Mutating a nanobody against a DUF1788 domain-containing protein

The target is a DUF1788 domain-containing protein: MTQDDWKWKIGEAITRIQTRYDFIGRKTGVPFLAVVYPFFAEMAVLREWHTQTRALQPDIDVKAIDVLAVTQSVLSDLGEDNVVESLNDEEWGTSAREDLNRLWVSAIADEVRLKMMEESPGKPVLSIEHISALYPASGPWDVMQRLWNDAELSLDCPVIVLIPGTLTGARHYRFLDKRDEFMYRGDLL

The binder starts as this nanobody, numbered sequentially along its chain: QVQLQESGGGLVQPGGSLRLSCAASGDLSSFLSMGWYRQAPGHQRELVAVKYGSWFKTYTESVKGRFTISRDNARKMVYLQMNSLKPEDTAVYYCNADKRYLYRLSTDSYAYWGQGTQVTVSS

A model of the two together, with the target as the first chain:
């Protein structure tokens, strides 16, 4: 399967949600399905994803986590100019980046918890979208690992993670073609 | 387990200053933040100042420019310097350590609180 076949990947993810809901990622002990698509096609990918997931109503309720909105909210709380200045510091920028990573990942986990508390007219699915907003401080693996390890967050529905990048192996992808990540658990398309 | 103990509260006149201290014991390595919240009688507990790691901090709007949060990692201390105090700052001030970003989602397994220290601003 090539990167240019993202329409097939979207269709496959939808089919798995409809026909294998209870089994997504289950062989590895987590409910993750990562869908890797070329970043240049992101607008088209997200438009198609929203069209397909909206069509699943009312039987399946896909709840979107907008990572861009979450990360922007955290930046606003901290003061965007101060964050940019700290990240660009030649000596201390790495330490500031690590602090920001922990903040963003924790804020995303909190948003997931809020969505899990909402009532659903059908079977819920979580969709993690705009994850490019985490670069360079964090990436998709940090998010998945945080959600997996959260003792108070019971992930009892599929979690679809839309990842801009390139597949580099059976369990590997390059996030934004800049950061190699290994997907230890979950399904990968 | 983390234990937090506040000190430095008291009675002060409007325009005065106080410095609150919070001594922490136990393992703080898993915590996202340490900070200060306050609660006046009949009101909900509200954020005053929170420090995230070494670099980032946030304040509630009503204290910006007057209060300063700082942290001494070697001594496991968190401080709140409160200047230009107003009667509206009267409250019990609580030290907090938290594993979550949104404090309204924190539970006893994710958040630790001190016993509180009374700050009273009155002429």

Every structure and every effect on binding described here is computed, not measured.

The first mutant, F31Q in CDR1, ranks lower than the starting sequence, which remains the working design. The backbone of Phe31 hydrogen-bonds to target Arg102, whereas Gln31 makes no lasting contact. Binder Arg100 also loses its salt bridges to target Asp110 and Asp150, so the effect may extend beyond CDR1.

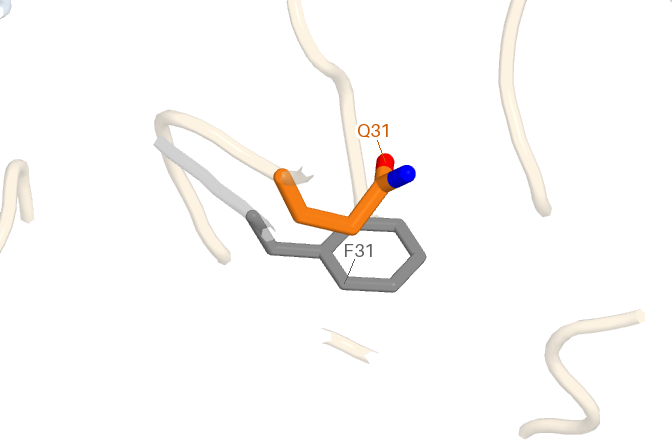
F31Q, with the old side chain gray and the new one orange; target residues, blue in close-ups, are too distant to appear here. The close-ups each come from a single predicted structure, whose polar contacts are dashed; the text counts only contacts that most of the models share.

With W55V, R100V and Y101F, predicted binding is essentially unchanged, and the mutations are not kept. In CDR2, Val55 covers target Trp92, Ser95 and Ala96 as tryptophan does, without the hydrogen bond to Ser95. In CDR3, Val100 gives up arginine's salt bridges, while Phe101 loses the hydrogen bond to target Asp77 but stays against Val74, Leu103 and Ala107. These polar contacts may be dispensable, or offset by new ones, such as a salt bridge from binder Lys99 to target Glu152.

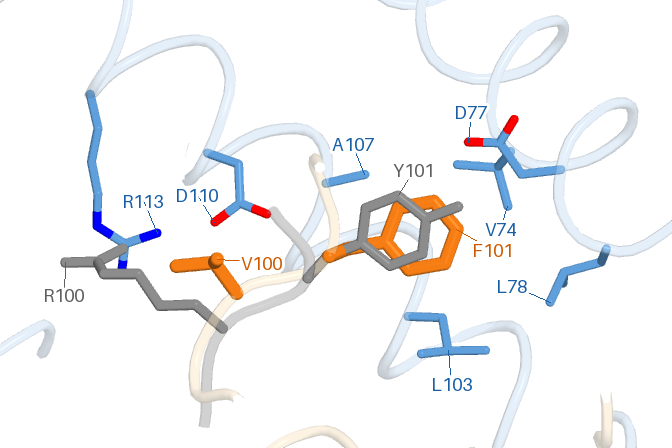
Y101F and R100V, with target residues including Val74, Asp77, Leu103 and Asp110.

Y101E comes out far behind in the prediction. Tyr101 lies on a largely nonpolar patch formed by target Val74, Leu103, Ser106 and Ala107. The mutant cannot be placed reliably on the target, but replacing a ring with a charge there is probably costly.

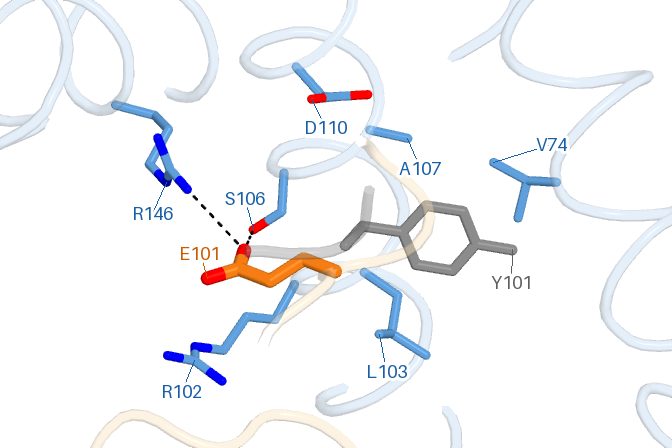
Y101E, with target residues including Val74, Leu103, Ser106 and Ala107.

Combining S54E, W55V and L102F improves predicted binding, and this mutant becomes the working design. Glu54 and Val55 preserve the backbone hydrogen bonds to target Asp99. Phe102 holds target Asp110 as leucine does, and its ring also reaches Ala107. That extra packing may help, although some contacts elsewhere disappear and no single mutation can be credited.

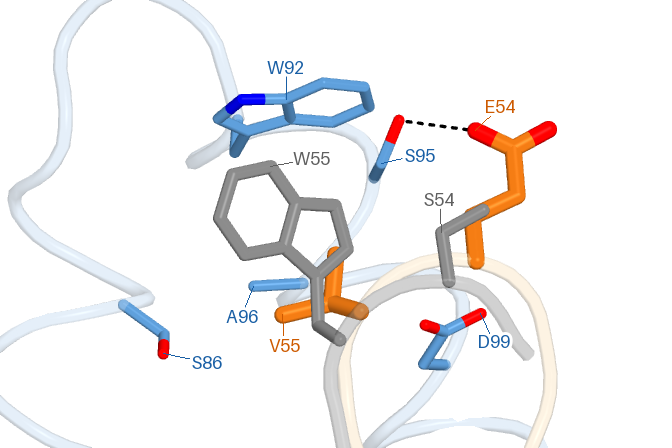
W55V and S54E beside target Ser86, Trp92, Ser95, Ala96 and Asp99.

The mutant carrying Y52V, F56I and Y110D is expected to be a much weaker binder and is dropped. In the working design, Tyr52 rests on target Leu78 and Leu103, Phe56 sits among target residues including Leu78, Val83, Ala96 and Leu100, and Tyr110 meets target Arg113 and Glu152. No dependable model of the mutant complex emerges. Removing these rings together plausibly sacrifices too much packing.

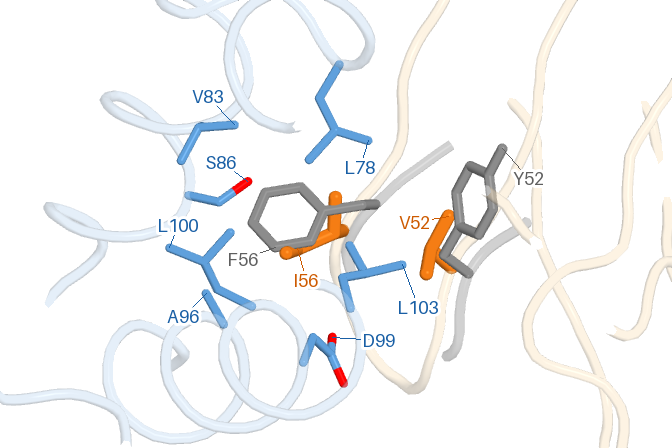
F56I and Y52V, with target residues including Leu78, Val83, Leu100 and Leu103.

Y101L sharply reduces predicted binding. Tyrosine spans target Val74, Asp77, Leu103 and Ala107 and hydrogen-bonds to Asp77 and Asp110, but leucine reaches only Val74. The binder's neighbouring Phe102 also lets go of target Asp110. Hydrophobicity alone seems insufficient, and a flat ring may be needed to seat this stretch of CDR3.

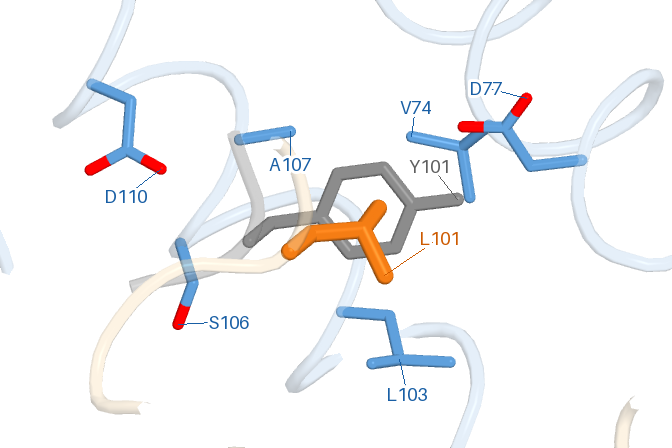
Y101L among target Val74, Asp77, Leu103, Ser106, Ala107 and Asp110.

Y101W ranks lower, so Tyr101 stays. Tryptophan covers the same patch and adds target Leu78 and Ser106, but lacks the hydrogen bond to Asp77. The earlier mutant with Phe101 also lacks that bond and holds its rank, so the bulkier ring may simply fit less comfortably. Touching more of the target does not guarantee a better prediction.

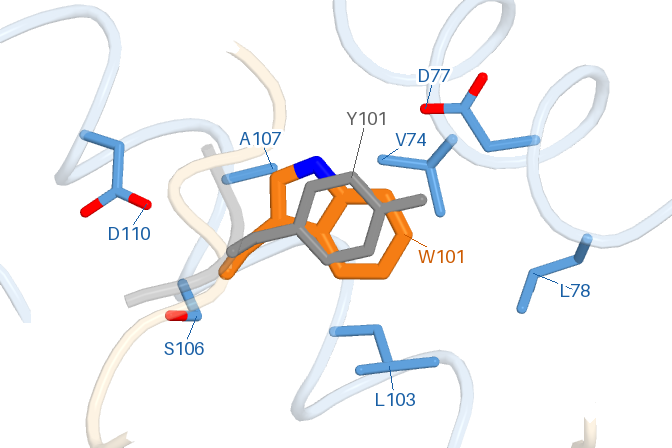
Y101W, with target residues including Asp77, Leu78, Leu103 and Ser106.

G53L in CDR2 comes out ahead in the prediction and joins the working design. Glycine, having no side chain, only grazes target Asp99 and Arg102. Leucine packs against both and against Leu103, apparently filling vacant space along the target helix. Nearby, binder Ser29 gains a backbone hydrogen bond to target Arg102, and binder Val55 trades packing on target Trp92 for Asp99.

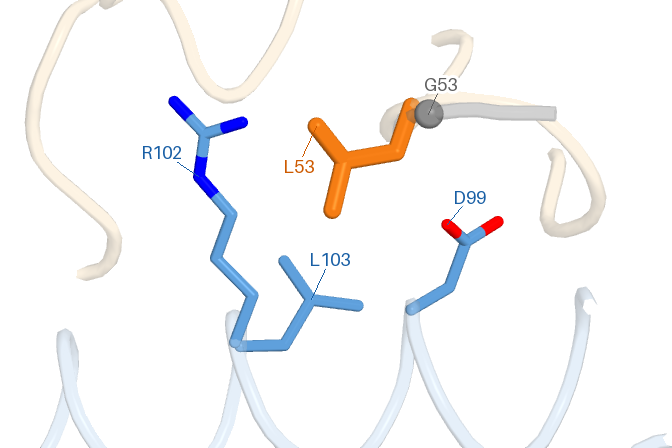
G53L beside target Asp99, Arg102 and Leu103.

Predicted binding is far weaker with S29Y, L32Q and Y52F, and none is retained. Tyr29 loses serine's backbone hydrogen bond to target Arg102. Gln32 hydrogen-bonds to target Ser106 but abandons leucine's packing on Arg102 and Leu103. Since Phe52 keeps tyrosine's contacts, the CDR1 changes are the likelier cause, though CDR3 also sheds contacts.

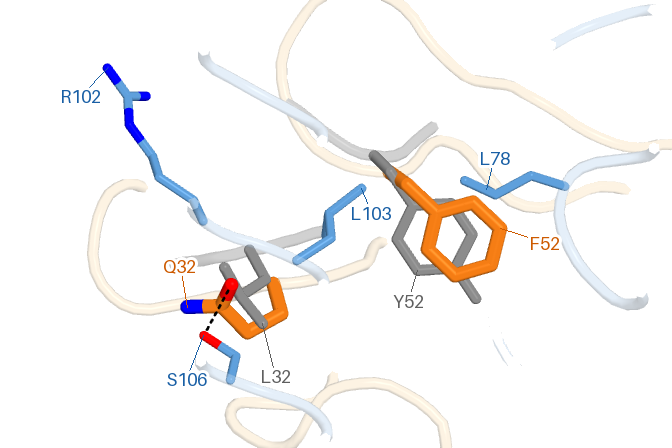
L32Q and Y52F with target Leu78, Arg102, Leu103 and Ser106.

K57R leaves predicted binding about the same, and Lys57 stays. Lysine only brushes target Asn82, and arginine finds no stable partner, as might be expected of a conservative swap at the edge of the interface.

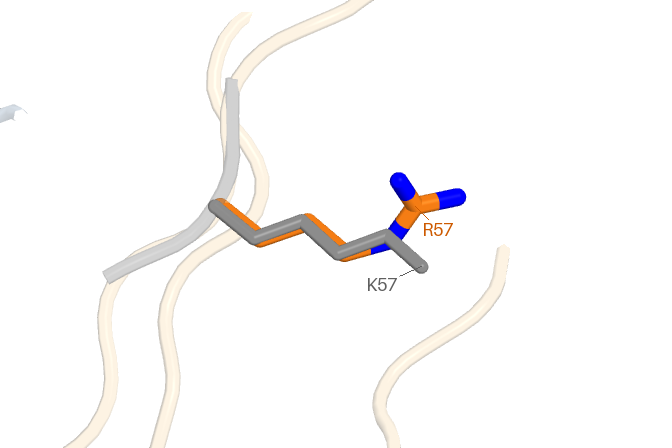
K57R, with no target residue near enough to be drawn.

Together, L32R, F56L and R104S rank far lower and are discarded. The mutant's position on the target is too uncertain for its contacts to be read. Binder Arg104 hardly meets target Leu114, whereas binder Leu32 and Phe56 are well packed. Likely explanations are a positive charge brought next to target Arg102 and the loss of the ring beside target Val83 and Leu100, but these cannot be separated.

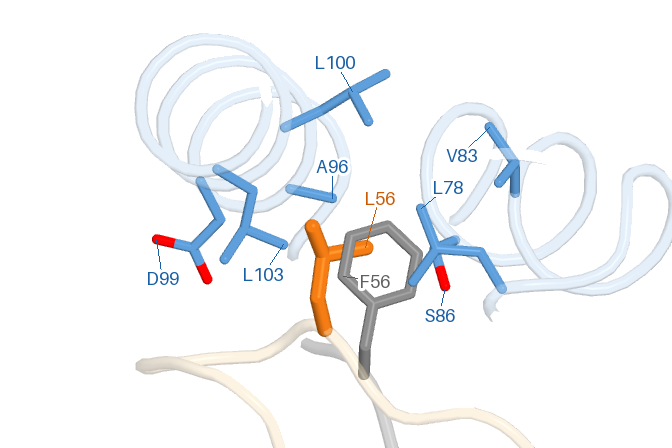
F56L, with target residues including Leu78, Val83, Ala96 and Leu100.

A mutant with S30T, L53V and Y110N comes out level in the prediction and is not adopted. Thr30 gains a backbone hydrogen bond to target Arg102, the shorter Val53 no longer reaches target Leu103, and Asn110 keeps tyrosine's contacts with target Glu152. Binder Phe102 adds packing on target Glu111 and Leu114, so gains and losses may cancel.

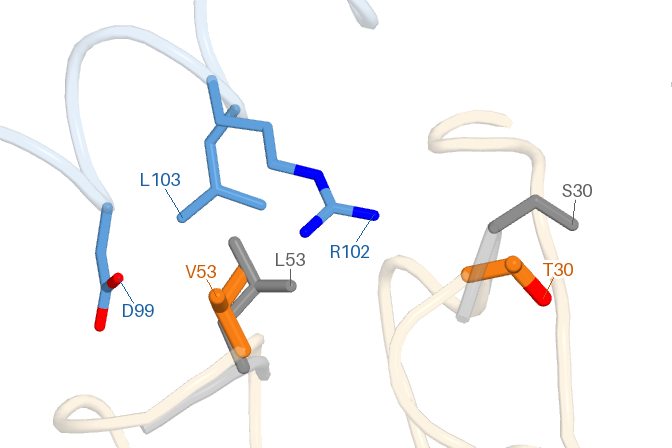
L53V and S30T near target Asp99, Arg102 and Leu103.

F31Q, Y52K and Y110H together make no clear difference to predicted binding, so the working design stands. Binder position 31 now only skims target Arg102 with either side chain, which may be why glutamine is tolerated here. Lys52 keeps target Leu103 but loses Leu78, and His110 still hydrogen-bonds to target Glu152. New salt bridges to that glutamate from binder Lys99 and Arg100 may compensate for the lost packing.

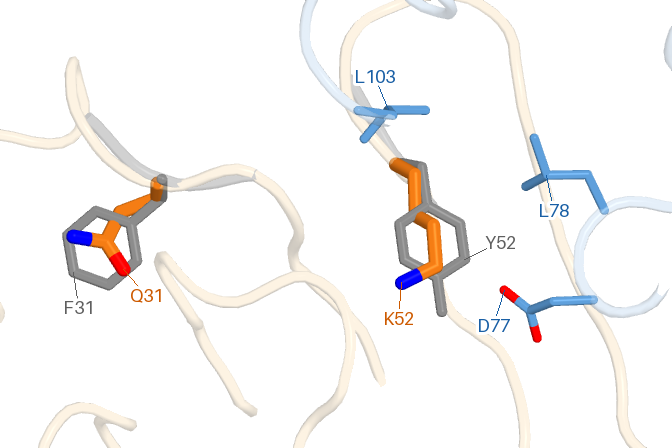
Y52K and F31Q with target Asp77, Leu78 and Leu103.

Introducing Y52W, V55Y and R104D reduces predicted binding, and the mutant is set aside. Trp52 retains target Leu78 and Leu103, Tyr55 exchanges target Ser95 for Trp92, and Asp104 stays at the fringe of target Leu114. Binder Tyr101 slips off target Leu103. Crowding by the larger CDR2 residues is possible, but the contacts do not clearly explain the result.

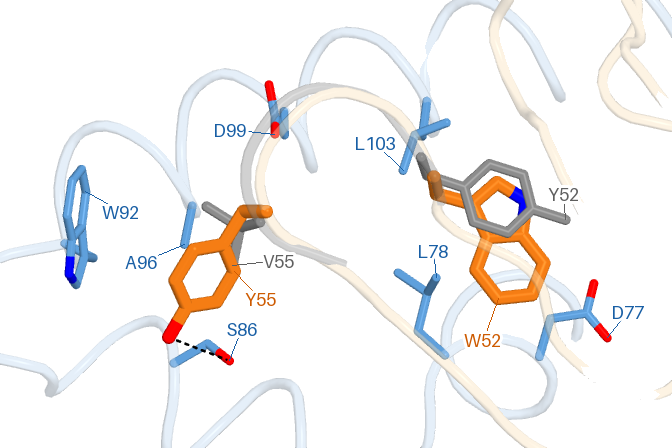
V55Y and Y52W, with target residues including Leu78, Trp92, Asp99 and Leu103.

The combination of K99A, R100V and F102Y ranks alongside the working design and is not carried forward. Neither Lys99 nor Ala99 engages the target steadily. Val100 loses arginine's salt bridges to target Asp110 and Asp150, but also removes a positive charge near target Arg113 and Arg146, so lost attraction may be balanced by relieved repulsion. Tyr102 leaves target Ala107 for Leu114 and Glu111, hydrogen-bonding to the latter.

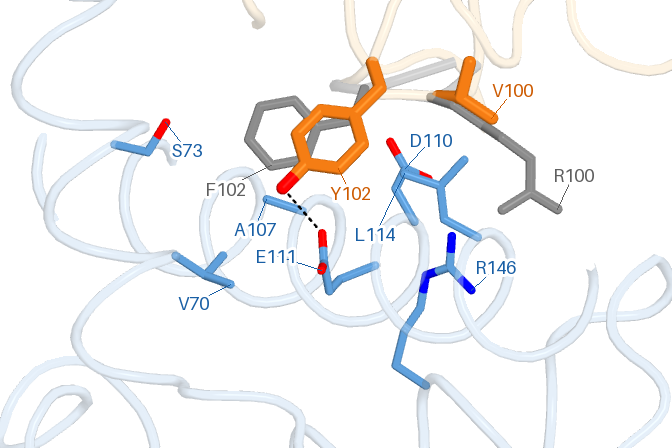
F102Y and R100V, with target residues including Asp110, Glu111, Leu114 and Arg146.

With T58V, R100V and Y103E, the nanobody is expected to be a stronger binder, and all three mutations are kept. Val58 rests on target Leu78 as threonine does, but offers it a wholly nonpolar surface. Val100 packs against target Asp110, without arginine's attractions or repulsions. Binder position 103 has no persistent contact before or after, yet its neighbours Phe102 and Arg104 gain packing on target Glu111 and Leu114, respectively. R100V also appears in mutants with unchanged rank, so the gain can be assigned only to the combination.

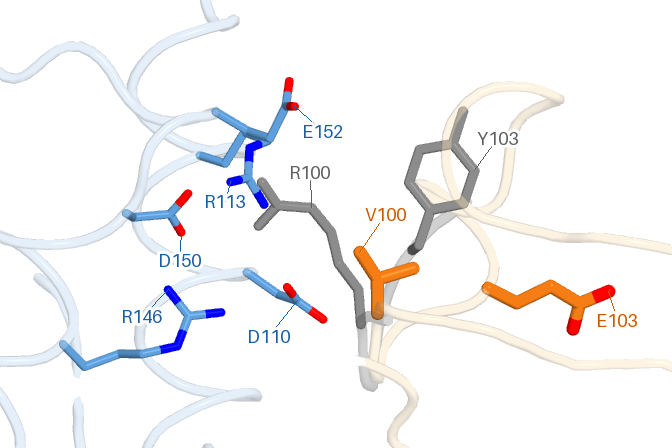
R100V and Y103E with target Asp110, Arg113, Arg146, Asp150 and Glu152.

This mutant is the best design overall and ranks far higher than the start. It carries G53L, S54E, W55V, T58V, R100V, L102F and Y103E: QVQLQESGGGLVQPGGSLRLSCAASGDLSSFLSMGWYRQAPGHQRELVAVKYLEVFKVYTESVKGRFTISRDNARKMVYLQMNSLKPEDTAVYYCNADKVYFERLSTDSYAYWGQGTQVTVSS

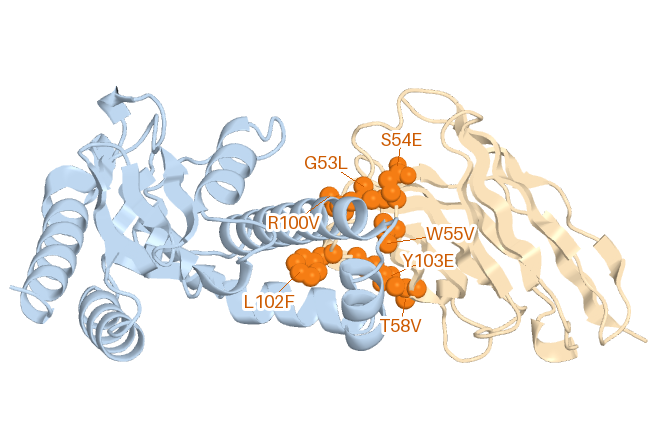
The whole final complex, with the target pale blue, the binder pale orange and side chains that differ from the start as orange spheres.

Against this target, the predictions favor nonpolar side chains laid over its helices, secured by hydrogen bonds from the binder's backbone to target Asp99, Arg102 and Asp110. In CDR3, they favor tyrosine at 101, against target Val74, Asp77 and Ala107, with phenylalanine tolerated in one combination. An aromatic residue at 102 and the unchanged Leu105 extend that surface. In CDR2, leucine at 53 is the only gain traced to a single mutation, and valine suits 55 and 58. Binder Phe56 and Leu32 appear worth preserving, though the evidence comes from combined mutations. Binder positions 57 and 110 allow some variety, and position 100 needs no positive charge.

The predictions disfavor glutamate, leucine or tryptophan at binder position 101. Less certainly, they argue against polar or charged residues at 32, aliphatic replacements for Phe56, and enlarging 52 and 55 together.